# Refining a nanobody against a colicin-like immunity protein

The target is the self-protective colicin-like immunity protein.

Target sequence: MSTITNGKLEDYAFLSNLYIDESYPKPLVCRAKAILDRLCLQLETNPPADLQEFYKRTHAATLEFNDLEEDFEEQGCEIDSTARENILSDLLTIAKAYGYPNADPEELISPREW

Starting nanobody, numbered sequentially rather than by an antibody scheme: QVQLVETGGGLVQPGGSLRLSCTASGFTFSLFSMNWVRQAPGKGLEWLSGIIGIDGYTYYADSVKGRFTISRDNAKNTLYLQMNSLQPDDTAVYFCAKGGGYLRSLGRNPKDKIYWGQGTQVTVSS

The two are predicted to dock like this:
Amino acid sequence: MSTITNGKLEDYAFLSNLYIDESYPKPLVCRAKAILDRLCLQLETNPPADLQEFYKRTHAATLEFNDLEEDFEEQGCEIDSTARENILSDLLTIAKAYGYPNADPEELISPREW
Amino acid sequence: QVQLVETGGGLVQPGGSLRLSCTASGFTFSLFSMNWVRQAPGKGLEWLSGIIGIDGYTYYADSVKGRFTISRDNAKNTLYLQMNSLQPDDTAVYFCAKGGGYLRSLGRNPKDKIYWGQGTQVTVSS
């Protein structure tokens, strides 16, 4: 089991605002955190060659969030605007940590359906 | 209910400066991305700048980069736009808007609601 080793993410808690909010089921928040963890591990294991390749990785993570949204809806909640802001902020933090501090916030999540 | 109220517009000479304010209520301001948009006479909406809520990351349209600065004061629930080196082409009604970080596309995702203020008029004329 590999773990994130990037020191810029030391003590960084993904989706912290969702985790403390009881309106989001903890199992779903944990699955959402896992999407971001896998993104970071993939970036470490197979670093992108440039910004366009970096976007392909965040787009893949975004598509995983699209699939997870269906499970939120089944439990009577959703990836709403509050959740979207936390996901985007965490993706910007990831972009900065892995060498893309000028990544376009709208491009990071452009294929989202949430 | 979400309310956004812009102030600070007015008449200014070319080369001048103005600072716009937008007071927000009805939501937890610090958590949400905010944007400035303008509409010149007879034209469509033009996105100018955005600031991400939690992160505070700022970004700008090429037409205003270097002249305009977006900022926010979360304690006062207020969004700002500092506009320097104003030219007649900057004449427009300026709106603040609440929405995710895609307002450059102006509502591409149907799940995003964009909330607008009434706008404030900026006129740059000699």
């Amino acid at each position: 089991m590999s773990t994130i080793t990037n020191g810029k993410l030391e003590d960084y808690a993904f989706l912290s605002n969702l985790y403390i909010d009881e309106s989001y089921p903890k199992p779903l928040v944990c699955r959402a955190k896992a999407i971001l963890d896998r993104l970071c591990l993939q970036l470490e294991t197979n670093p992108p060659a440039d910004l366009q390749e970096f976007y392909k990785r965040t787009h893949a993570a975004t598509l995983e969030f699209n699939d997870l949204e269906e499970d939120f809806e089944e439990q009577g909640c959703e990836i709403d605007s509050t959740a979207r802001e936390n996901i985007l902020s965490d993706l910007l933090t990831i972009a900065k940590a892995y060498g893309y501090p000028n990544a376009d916030p709208e491009e990071l999540i452009s294929p989202r359906e949430w | 209910q979400v309310q956004l109220v812009e102030t600070g517009g007015g008449l200014v000479q070319p080369g001048g400066s103005l600072r716009l304010s937008c007071t927000a209520s009805g939501f937890t301001f610090s958590l949400f991305s905010m944007n400035w948009v303008r509409q010149a006479p007879g034209k469509g909406l033009e996105w100018l700048s955005g600031i991400i809520g939690i992160d505070g990351y700022t970004y700008y349209a090429d037409s205003v980069k270097g002249r305009f600065t977006i900022s926010r004061d979360n304690a006062k629930n207020t969004l700002y736009l500092q506009m320097n080196s104003l030219q007649p082409d900057d004449t427009a009604v300026y709106f603040c808007a609440k929405g995710g970080g895609y307002l450059r596309s102006l509502g591409r995702n149907p799940k995003d609601k964009i909330y607008w203020g009434q706008g404030t008029q900026v006129t740059v004329s000699s």

All structures and binding changes here are computational predictions, not measurements.

## Hydrophobic contacts across the binding loops

The first design substitutes F32M/I52W in the binder, and the predicted verdict is strongly detrimental. Originally, Phe32 in CDR1 rests against target Ser81, Thr82 and Glu85, while Ile52 in CDR2 meets target Leu92 and Pro105. The variant cannot be placed reliably on the target. Losing a flat ring or crowding a hydrophobic patch could each be responsible.

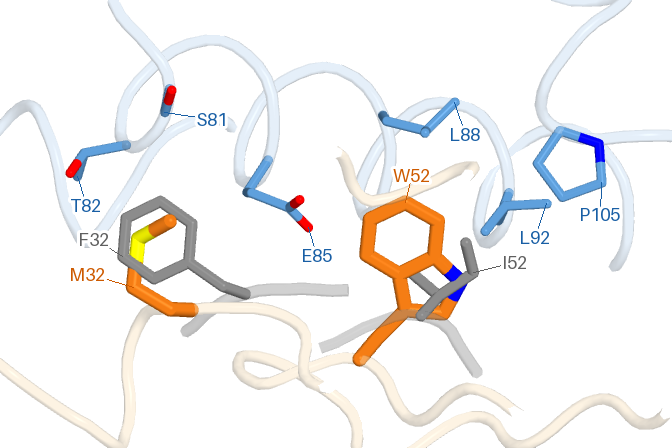
F32M/I52W near target Ser81, Thr82, Glu85, Leu92 and Pro105, with old side chains gray, new ones orange and target residues blue. The close-ups each come from a single predicted structure, whose polar contacts are dashed; the text counts only contacts that most of the models share.

G100A/Y102N in CDR3, compared with the starting sequence, produces much looser predicted binding. Binder Gly100 grazes target Glu85, and binder Tyr102 lies against target Glu106, hydrogen-bonding to it through its own backbone. No dependable arrangement emerges for the variant. The loop may need glycine's flexibility, tyrosine's broad surface, or both.

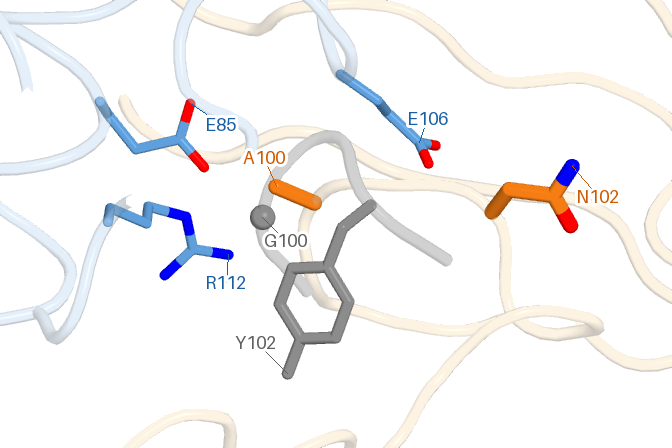
G100A/Y102N laid onto the earlier design's pose, beside target Glu85, Glu106 and Arg112.

Y59L in CDR2 is expected to lower affinity. Binder Tyr59 sits against target Pro105, whereas the leucine variant's placement is uncertain. Aromatic faces pair well with proline rings, and a branched leucine may be a poor replacement.

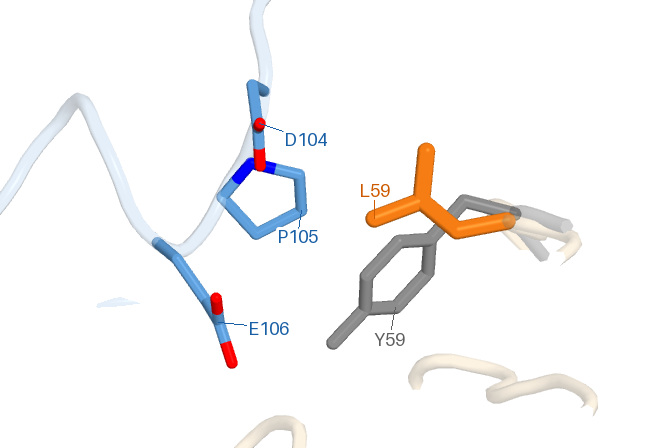
Y59L beside target Asp104, Pro105 and Glu106.

Carrying D55V/G101I, the nanobody is predicted to be a much stronger binder than the start. In CDR2, Asp55 only brushes target Ser89, Leu92 and Thr93, but Val55 settles against Ser89, and binder Gly53 gains a backbone hydrogen bond to that serine. In CDR3, Ile101 turns glycine's marginal contact with target Leu88 into a close fit. Both substitutions plausibly bury more nonpolar surface against the target helix, though neither can be credited alone. This becomes the working design.

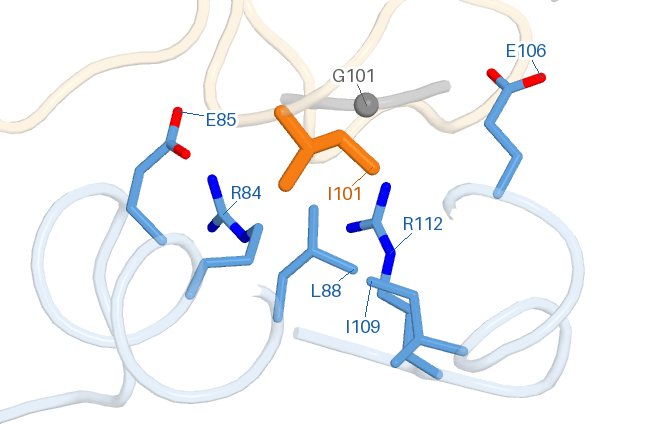
G101I among target Arg84, Glu85, Leu88, Glu106, Ile109 and Arg112.

## The target's charged surface and the neighboring CDR1 contact

For S105E in CDR3, the computed verdict is inconsequential. Binder Ser105 lightly touches target Glu106, and the glutamate finds no lasting partner. It may simply turn toward solvent, away from the like charge. The working design keeps serine.

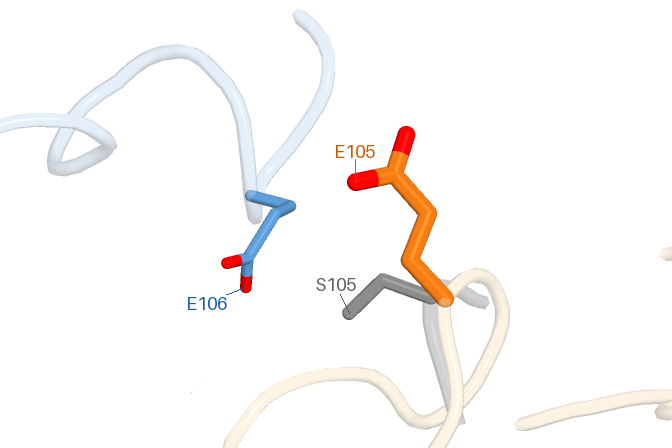
S105E beside target Glu106.

D112Y in CDR3, compared with the working design, gives much looser modelled binding. Binder Asp112 forms a salt bridge with target Arg112. Tyrosine lies against that arginine and target Arg84, but the added surface apparently cannot make up for the missing charge.

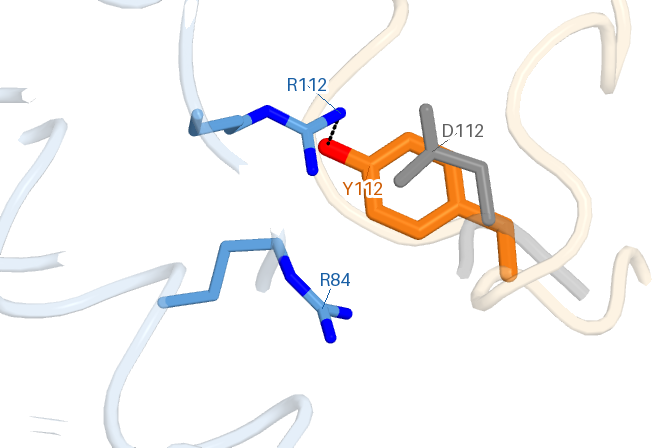
D112Y beside target Arg84 and Arg112.

F32W in CDR1 is expected to lower affinity sharply. Tryptophan meets the same target residues as phenylalanine, Ser81, Thr82 and Glu85, so the contacts do not explain the loss. The site may be sensitive to ring size and shape.

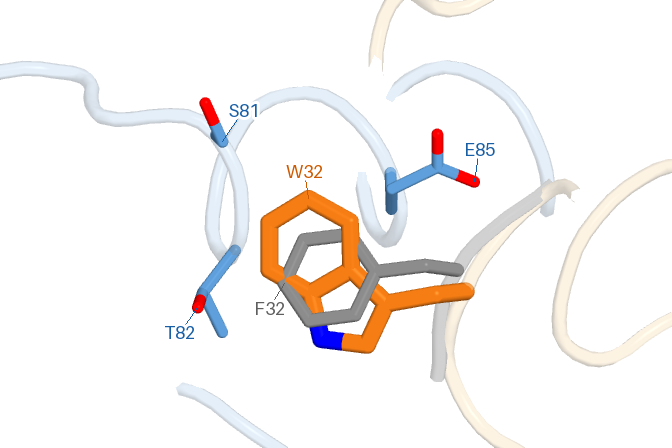
F32W beside target Ser81, Thr82 and Glu85.

With N109H in CDR3, the nanobody is predicted to bind more strongly. In the working design, Asn109 only skims target Arg112. Histidine hydrogen-bonds to that arginine's backbone and rests against both it and target Glu113. Its ring offers polar atoms and a flat surface together, which seems to suit this target loop. N109H joins D55V/G101I in the working design.

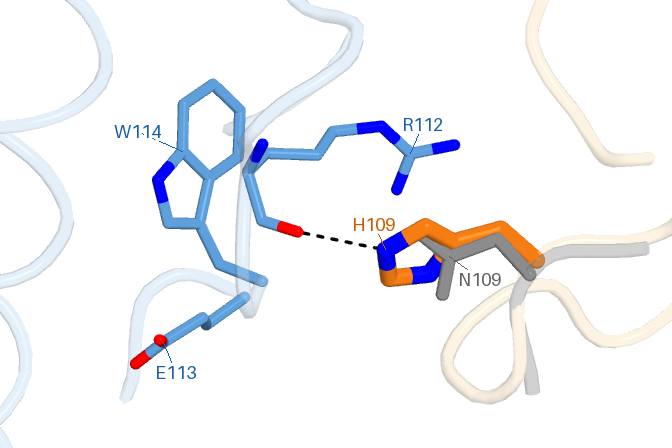
N109H beside target Arg112, Glu113 and Trp114.

The predicted verdict on R104S/H109S in CDR3 is strongly detrimental. Binder Arg104 makes a salt bridge with target Asp104 and a backbone hydrogen bond to target Glu106, and serine keeps neither. Binder Ser109 gives up histidine's hold, merely brushing target Arg112 and Trp114.

Neighboring binder residues change too. Ile101 loses target Arg84 and Leu88, and Ser105 loses a hydrogen bond it makes to target Glu106 in the working design. New contacts from binder Tyr102 and Leu103 apparently fall short of compensating. Shortening both side chains may rearrange the whole loop.

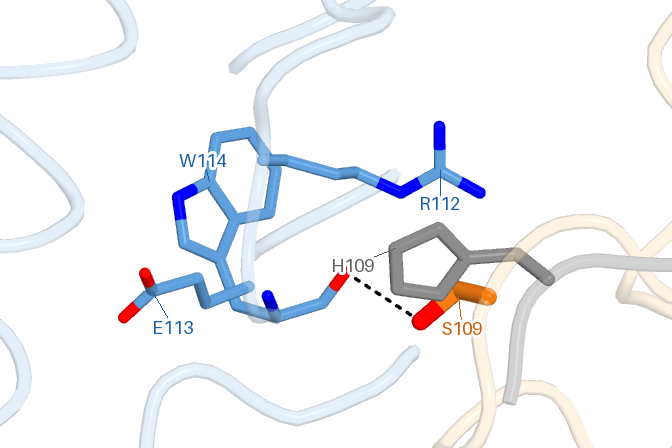
H109S beside target Arg112, Glu113 and Trp114.

## The helix around target Ser89

L31N/I54P, set against the working design, produces much looser predicted binding. In CDR1, Asn31 gains a hydrogen bond to target Asn17, which leucine scarcely reaches. In CDR2, however, Ile54 fits against target Glu85, Asn86 and Ser89, while proline makes only glancing contacts. Binder Gly53 also loses its bond to target Ser89, perhaps because proline constrains the adjacent backbone.

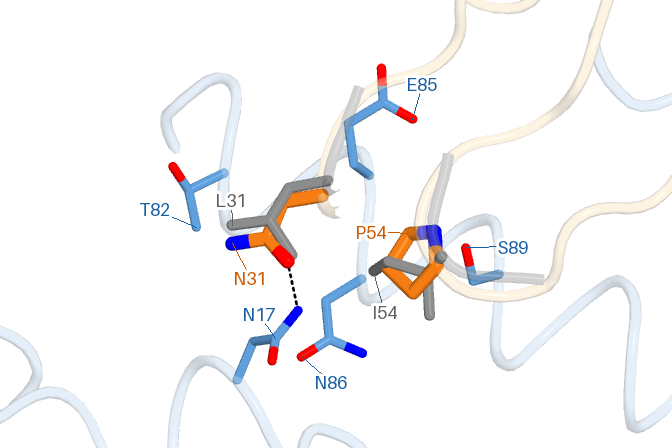
L31N/I54P among target Asn17, Thr82, Glu85, Asn86 and Ser89.

V55E in CDR2 is expected to reduce affinity. Valine's close fit against target Ser89 gives way to faint contacts with target Tyr12, Ser89 and Thr93. Binder Tyr57 gains a hydrogen bond to target Thr93, but binder Gly53 loses its bond. That bond is also absent with the original Asp55, suggesting that a compact nonpolar residue seats this loop better than an acidic one.

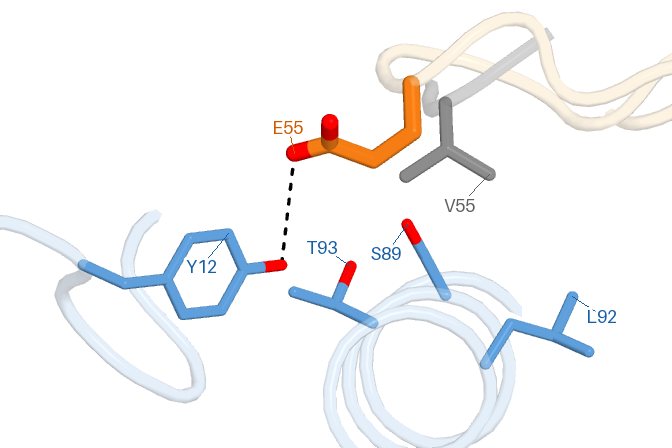
V55E near target Tyr12, Ser89, Leu92 and Thr93.

## CDR3 beside target Glu106 and Arg112

Carrying L103T, the nanobody is predicted to bind about as well as the working design. Binder Leu103 hardly reaches target Glu106, whereas threonine hydrogen-bonds to it and leans on target Pro105. Meanwhile, binder Tyr102 loses its contact with that glutamate, so gain and loss may cancel. Leucine stays.

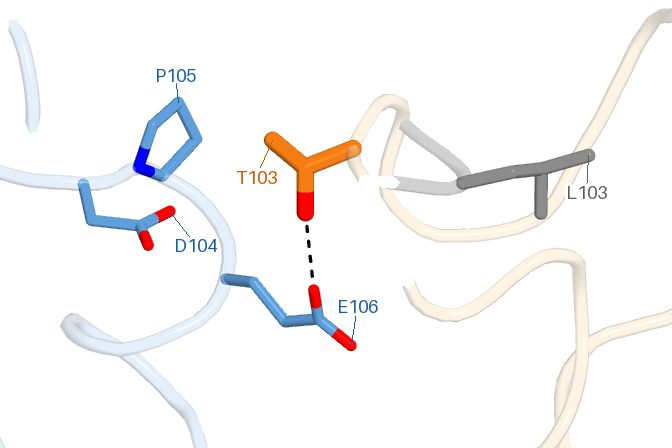
L103T beside target Asp104, Pro105 and Glu106.

For D112Q, the computed verdict is detrimental. The binder's glutamine still hydrogen-bonds to target Arg112, but cannot form a salt bridge. The loss is smaller than with tyrosine, which suggests that a neutral hydrogen bond recovers part of what the charge pair provides.

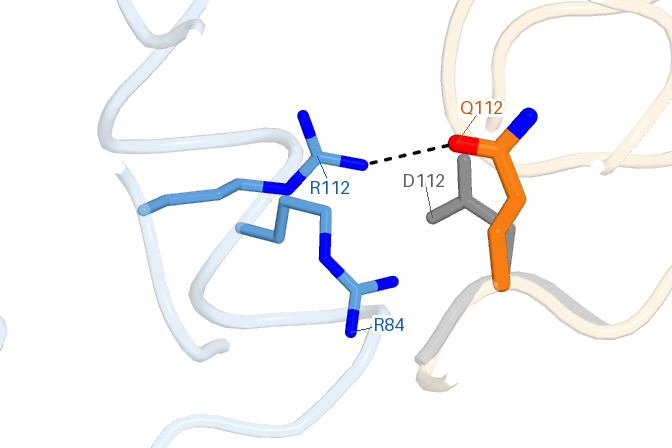
D112Q beside target Arg84 and Arg112.

## The CDR2 loop and its surroundings

G53K/Y59F, compared with the working design, yields much looser modelled binding. Binder Lys53 lies against target Ser89 in place of glycine's backbone hydrogen bond. Binder Ile54 loses target Asn86 and binder Val55 loses target Ser89, although binder Tyr57 gains hydrogen bonds to target Thr93. Binder Phe59 preserves the contact with target Pro105. Crowding by lysine is a plausible cause, but a cost from removing tyrosine's hydroxyl cannot be excluded.

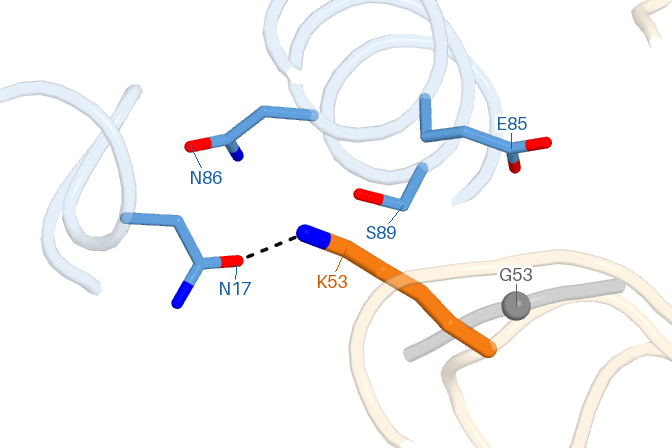
G53K near target Asn17, Glu85, Asn86 and Ser89.

V55Q/H109N is expected to weaken affinity. Binder Gln55 hydrogen-bonds to target Tyr12 and Ser89, and binder Tyr57 to target Thr93, yet binder Gly53 again loses its bond. In CDR3, Asn109 still touches target Arg112, but lacks histidine's bond to that backbone and its contact with target Glu113. Either substitution could be costly. New hydrogen bonds need not help, since polar groups must give up water to form them.

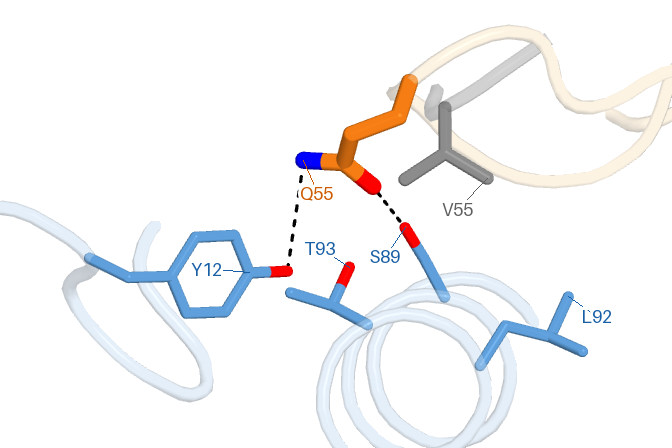
V55Q near target Tyr12, Ser89, Leu92 and Thr93.

With I54P alone, the nanobody is predicted to be a weaker binder than the working design. Isoleucine's fit along target Glu85, Asn86 and Ser89 shrinks to light touches on target Asn17 and Ser89. This isolates a cost for proline. The larger loss with L31N/I54P suggests that Asn31 adds a penalty in that pairing, despite its hydrogen bond.

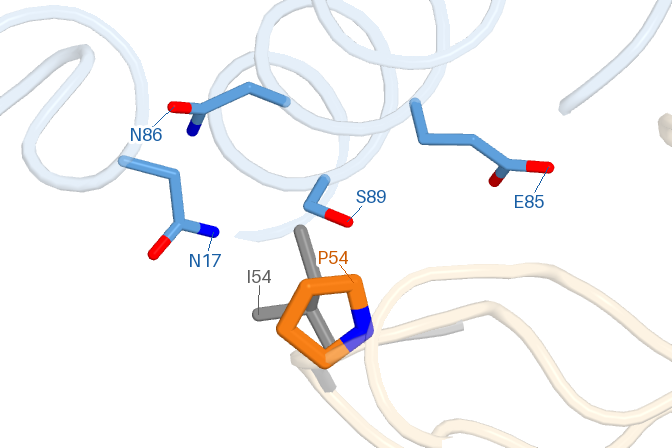
I54P near target Asn17, Glu85, Asn86 and Ser89.

## The whole interface

The best design overall is D55V/G101I/N109H, predicted to bind much more strongly than the start.

Final sequence: QVQLVETGGGLVQPGGSLRLSCTASGFTFSLFSMNWVRQAPGKGLEWLSGIIGIVGYTYYADSVKGRFTISRDNAKNTLYLQMNSLQPDDTAVYFCAKGGIYLRSLGRHPKDKIYWGQGTQVTVSS

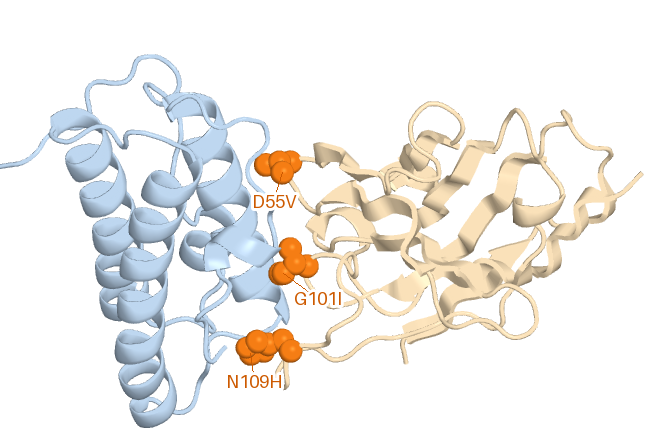
The final complex, with the target pale blue, the binder pale orange and the D55V/G101I/N109H side chains as orange spheres.

Along the target's helical surface from Ser81 to Leu92, the predictions favor closely fitting nonpolar binder residues: Phe32, Ile54, Val55 and probably Ile52 and Ile101, neither of which is tested alone. They also favor a CDR2 shape that lets Gly53 hydrogen-bond to target Ser89, and an aromatic ring at binder position 59 against target Pro105.

On the charged surface, they favor complementary partners: binder Asp112 for target Arg112, binder His109 for target Arg112 and Glu113, and probably binder Arg104 for target Asp104. Binder positions 103 and 105 each tolerate the one substitution tried.

In the binder, the predictions argue against tryptophan at 32, proline at 54, an acidic residue at 55, leucine at 59 and a neutral residue at 112. They also give little reason to add a hydrogen bond when it costs an established contact.